Interviewer: The target is an Mth938-like domain-containing protein from Kangiellaceae: MDISLDTNAGDFQIRSYRDRAILINAREYREPLTLSLNKLDQHSLPETVEAITVSALKELKIQDYEAVLLGTGPELIQPSWEIIEAAQMMGAPLEVMSTGAACRTFTILSSEGRQVLAILYP

The starting binder is an antibody Fv: VH: QVQLVQSGAEVKKPGSSVKVSCKASGGSSSYYIVSWVRQAPGQGLEYLGWILLLAEEKKYNEKFKGRVTITADKSTSTAYMELSSLRSEDTAVYYCARDEPFFFFFYHAFEYWGQGTMVTVSS VL: DVVMTQSPLSLPVTLGQPASISCRSSQSFPEKYGGYFLYWFQQRPGQSPRRLIYKDGTRASGVPDRFSGSGSGTDFTLKISRVEAEDVGVYYCMQADGFSYTFGQGTKLEIK

Where do they meet?

Designer: The site spans target helices around Trp81 and Ala101, a strand carrying Glu95 and Met97, and the loop from Leu76 to Gln78. Target residues have no prefix, H: and L: mark the binder's heavy and light chains, and numbering is sequential along each chain. All structures and binding effects here are computed, not measured.

Interviewer: What do H:A55Y, L:Y36V and L:F99I do to the strength of the complex?

Designer: They are predicted to weaken it greatly. In the starting design, H:Ala55 rests against Ala101 and its backbone hydrogen-bonds to Arg104. L:Phe99 covers Leu76, Ile77 and Gln78, while L:Tyr36 only grazes Glu85. The variant has no reliable pose, so crowding by the new tyrosine is just an inference. The starting design stays.

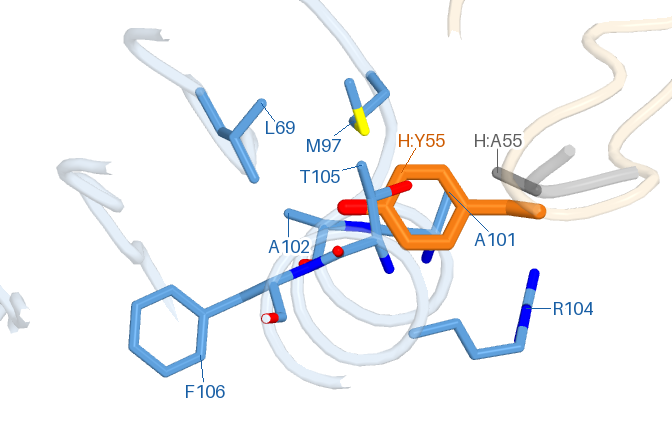
H:A55Y is overlaid on the earlier pose, with the old side chain gray, the new one orange, and target residues including Ala101 and Arg104 blue. Here and below, any dashes link polar atoms that lie close in one sampled model; a bond that most other predictions lack is treated as absent in the text.

Interviewer: True or false: H:F106Y with L:G98Y changes binding very little.

Designer: False; predicted binding deteriorates, and neither edit is kept. H:Phe106 lies against Trp81 and Ile84, and L:Gly98 brushes Gln78. An added hydroxyl or ring may fit poorly there, but the new contacts are uncertain.

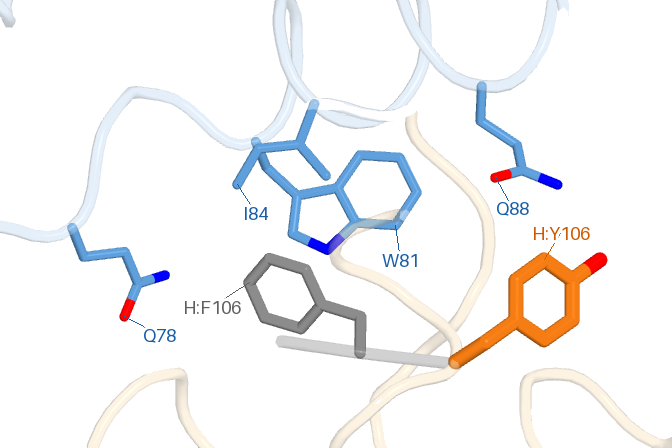
H:F106Y is overlaid on the earlier pose near target Trp81 and Ile84.

Interviewer: H:Y31K with H:F102W: good idea or bad idea for binding?

Designer: Bad idea; modelled binding drops, so the start still leads. H:Tyr31 contacts Glu95, Met97 and Thr105, and H:Phe102 also meets Glu95. Lysine could in principle pair with that glutamate, but no dependable pose shows it doing so.

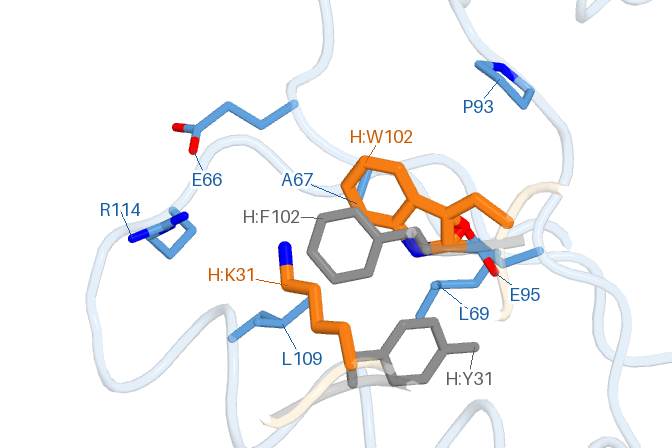
H:F102W and H:Y31K appear with target residues including Glu95, Leu109 and Arg114.

Interviewer: How would H:F104D and L:Y36K change engagement with the target?

Designer: They are expected to weaken it sharply, and both are dropped. H:Phe104 only skims Val96, as L:Tyr36 does Glu85. Such faint contacts don't explain the loss, and the variant's placement is unresolved.

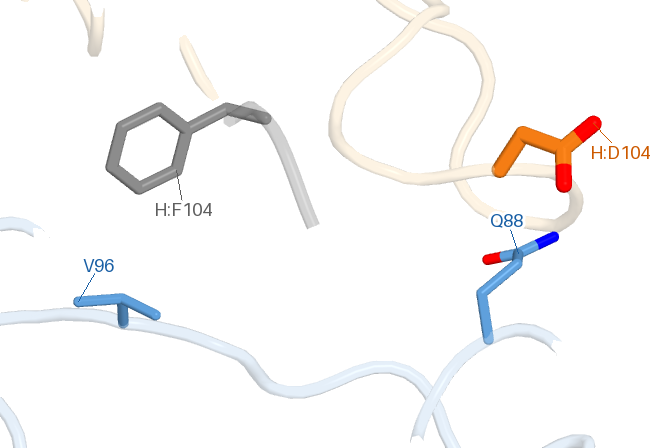
H:F104D is overlaid on the earlier pose near target Gln88 and Val96.

Interviewer: Is the variant with H:L54I and L:F29Y worth synthesizing for tighter binding?

Designer: Yes, likely; predicted binding improves. H:Leu54 contacts Ile108, whereas H:Ile54 reaches Thr105 too, perhaps because its earlier branching suits this helix. L:Phe29 has no stable contact, and L:Tyr29 just reaches Trp81. Elsewhere, H:Tyr31 loses Thr105 and hydrogen-bonds to Glu112, L:Tyr33 gains Glu82, and L:Phe99 gains Val96. Neither edit can take sole credit, and both carry forward in the best design so far.

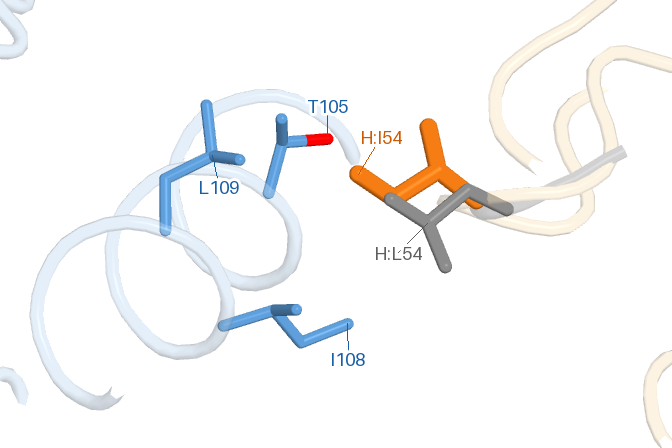
H:L54I appears with target Thr105, Ile108 and Leu109.

Interviewer: Do H:F106D and L:Y33I make that design a weaker binder?

Designer: Yes, much weaker in the prediction, so neither stays. H:Phe106 now contacts Gln78 and Trp81, and L:Tyr33 spreads across Trp81, Glu82 and Glu85. Isoleucine may not cover that helix as a ring does, and aspartate brings negative charge toward an acidic surface. No trustworthy pose confirms either idea.

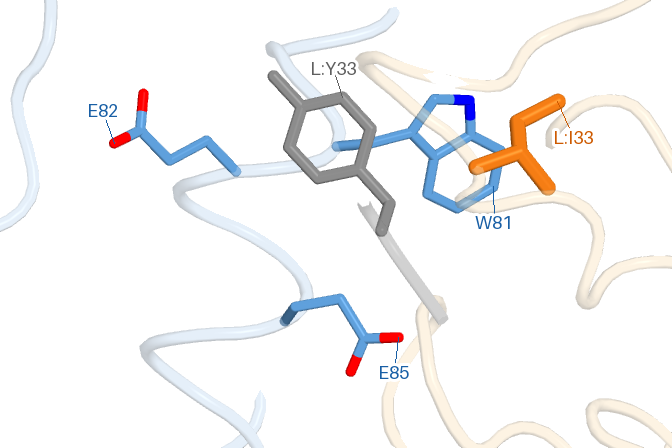
L:Y33I is overlaid on the earlier pose beside target Trp81, Glu82 and Glu85.

Interviewer: What do H:A55L, H:E57Y and L:Y29A do to the complex's strength?

Designer: They weaken it severely in the model and are discarded. H:Glu57 sits against Met97, Ser98 and Ala101, hydrogen-bonding to both the side chain and backbone of Ser98. Tyrosine probably can't reproduce those bonds, leucine may crowd Ala101, and alanine may lose the light touch on Trp81. The new arrangement is unclear.

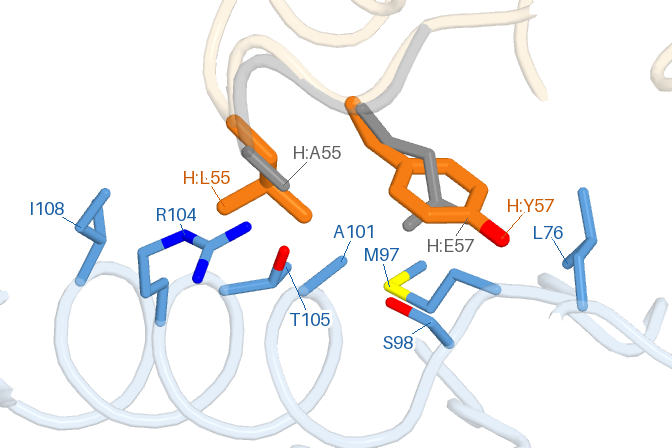
H:E57Y and H:A55L are overlaid on the earlier pose near target Ser98, Ala101 and Arg104.

Interviewer: True or false: against the best design so far, H:I54S with H:A55F changes binding very little.

Designer: False; computed binding deteriorates badly, and both are left behind. Without a credible pose, I can only infer that serine gives up nonpolar contact with Thr105 and Ile108, while phenylalanine overfills the space beside Ala101.

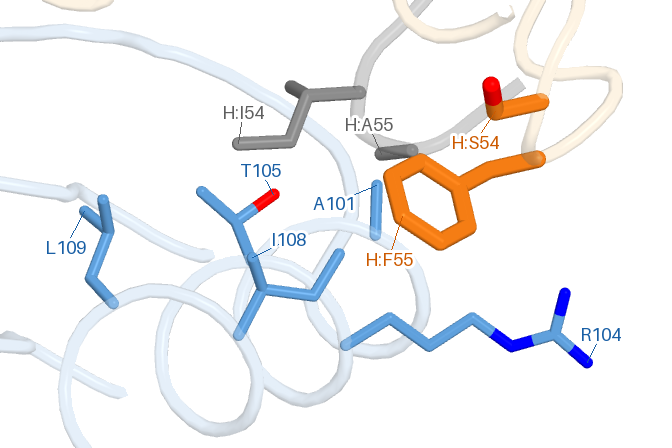
H:A55F and H:I54S appear near target Ala101, Thr105 and Ile108.

Interviewer: H:Y31I, H:A55D and H:E57R: good idea or bad?

Designer: Bad; predicted binding falls steeply, and none is kept. H:Tyr31 touches Leu109 and hydrogen-bonds to Glu112, a bond isoleucine's side chain cannot make. Aspartate puts charge beside Ala101, and arginine replaces the hydrogen-bond acceptor facing Ser98 with a donor. Any of these might matter, and the pose is unsettled.

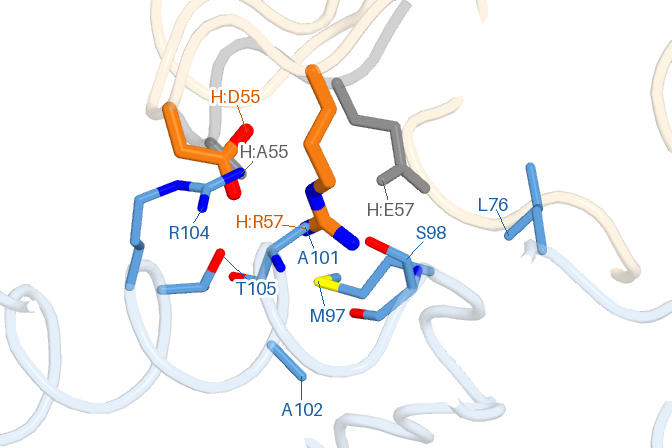
H:E57R and H:A55D are overlaid on the earlier pose near target Ser98, Ala101 and Arg104.

Interviewer: How would H:A55H and L:F99M change engagement?

Designer: They are predicted to weaken it greatly, so the best design so far stands. Histidine again enlarges the residue facing Ala101. Flexible methionine may also cover Leu76, Ile77, Gln78 and Val96 less well than a flat ring, though neither replacement can be placed reliably.

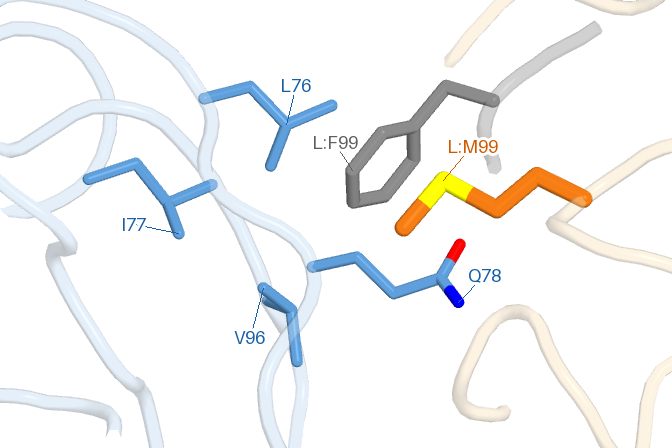
L:F99M appears with target Leu76, Ile77, Gln78 and Val96.

Interviewer: Is a variant with H:E57N, H:F103M and H:F104I worth making?

Designer: No, it is expected to bind far worse, and is set aside. Asparagine is shorter than glutamate and neutral, so it may miss Ser98. In the best design so far, H:Phe103 bonds to Glu95 through its backbone, and H:Phe104 nestles against Ile84, Pro93 and Leu94. Removing both rings might reshape their loop, but no firm pose emerges.

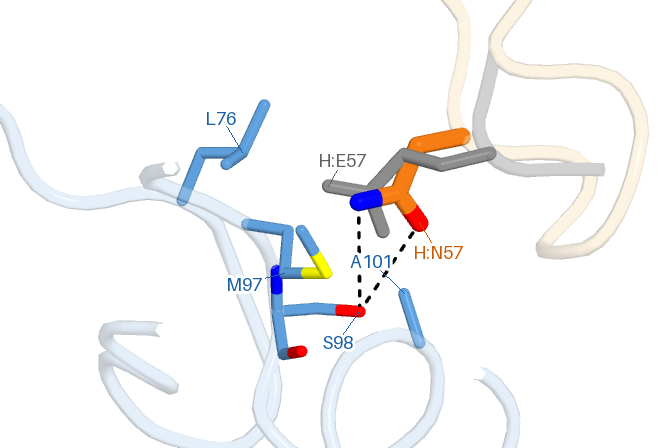
H:E57N appears near target Met97, Ser98 and Ala101.

Interviewer: Do H:F102I, H:F104S and L:F99Y make it a weaker binder?

Designer: Yes, far weaker as modelled, and all are dropped. H:Phe102 contacts Glu95 and Leu109, which isoleucine may cover less fully. Serine offers little to the nonpolar patch at Ile84, and tyrosine adds a hydroxyl near Leu76 and Val96. These are possibilities only, since the variant's contacts are unknown.

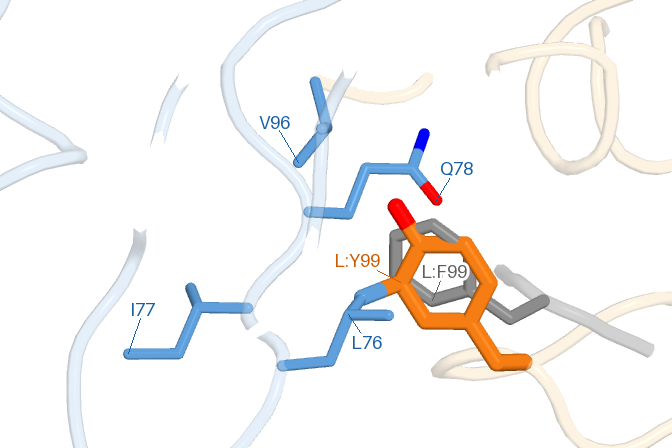
L:F99Y appears with target Leu76, Ile77, Gln78 and Val96.

Interviewer: What do H:F103L, H:F106D and L:A60D do to binding strength?

Designer: They reduce it sharply in the prediction, with no convincing pose, and none survives. Leucine could retain the backbone bond to Glu95, and L:Ala60 has no lasting target contact. Aspartate replacing the ring beside Gln78 and Trp81 is a suspect again, but neither round isolates it.

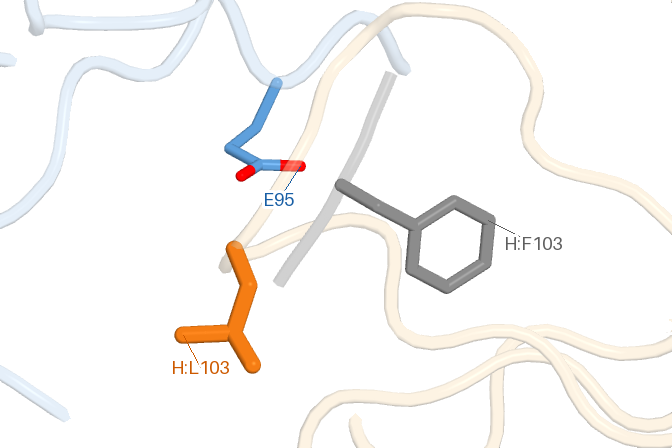
H:F103L is overlaid on the earlier pose beside target Glu95.

Interviewer: True or false: H:Y31R, H:F106S and L:Y36L change binding very little.

Designer: False; predicted binding improves greatly, and all three carry forward. H:Arg31 keeps the Leu109 contact and trades tyrosine's hydrogen bond to Glu112 for a salt bridge with Glu95, despite the like charge of nearby Arg114. H:Ser106 gives up Gln78 and Trp81, so that ring is dispensable here. Neither L:Tyr36 nor L:Leu36 holds a steady contact.

The pose also shifts. H:Pro101 gains Glu95, H:Phe104 gains Gln78 and H:Phe105 gains Ile84, while H:Phe103 loses its bond to Glu95 and L:Tyr33 leaves Glu82. The salt bridge and the repacking may both contribute.

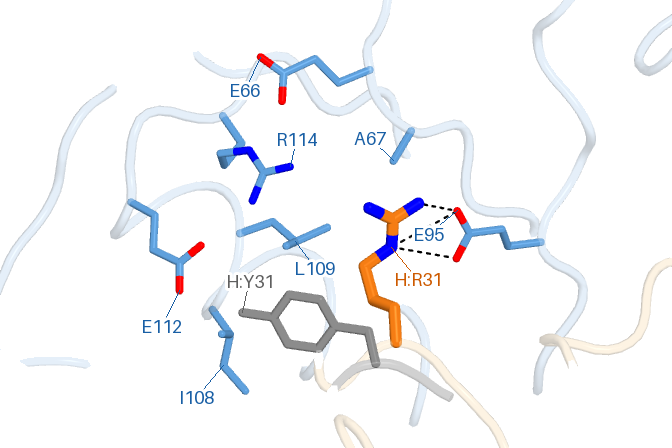
H:Y31R appears near target Glu95, Leu109, Glu112 and Arg114.

Interviewer: H:R31K with H:F105T: good idea or bad?

Designer: Bad; computed binding drops steeply, and neither is kept. H:Lys31 retains the charge but holds neither Glu95 nor Leu109, perhaps lacking arginine's reach and broad hydrogen-bonding tip. H:Phe105 lies across Ile84, Glu85 and Gln88, with a backbone bond to Gln88, whereas H:Thr105 merely grazes Gln88 and Glu95. The binder shifts, separating H:Ile54 from Leu109 and H:Phe104 from Gln78. Either edit could be responsible.

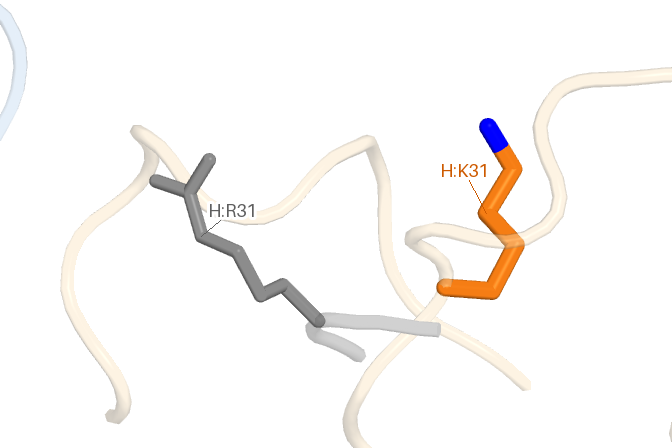
H:R31K is shown with the old binder overlaid on the new pose and no target residue close enough to draw.

Interviewer: Which design is best overall?

Designer: The one carrying H:Y31R, H:L54I, H:F106S, L:F29Y and L:Y36L. It is predicted to bind far better than the start, with a confidently modelled interface: VH: QVQLVQSGAEVKKPGSSVKVSCKASGGSSSRYIVSWVRQAPGQGLEYLGWILLIAEEKKYNEKFKGRVTITADKSTSTAYMELSSLRSEDTAVYYCARDEPFFFFSYHAFEYWGQGTMVTVSS VL: DVVMTQSPLSLPVTLGQPASISCRSSQSYPEKYGGLFLYWFQQRPGQSPRRLIYKDGTRASGVPDRFSGSGSGTDFTLKISRVEAEDVGVYYCMQADGFSYTFGQGTKLEIK

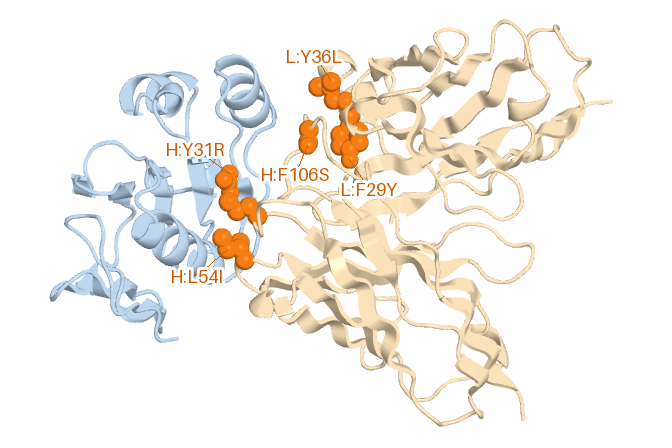
The final complex shows the target in pale blue, the binder in pale orange, and side chains changed from the start as orange spheres.

Interviewer: What does this target want from a binder?

Designer: The predictions favor aromatic cover around the Trp81 helix, from H:Phe104, H:Phe105, L:Tyr29, L:Tyr33 and L:Phe37, with L:Phe99 and H:Trp50 on the Leu76 loop. They favor aliphatic side chains alongside: H:Leu52 on Met97, H:Ile54 on Thr105, Ile108 and Leu109, and little H:Ala55 against Ala101. The polar anchors are H:Arg31 to Glu95, H:Glu57 to Ser98, and L:Lys32 and L:Tyr33 to Glu85.

They disfavor enlarging H:Ala55, replacing H:Glu57 or L:Phe99, swapping H:Arg31 for lysine, and removing the rings of H:Phe104, H:Phe105 or L:Tyr33. Serine is accommodated in place of H:Phe106, while both aspartate variants fare badly. Every round combines edits, so each single-position preference remains an inference.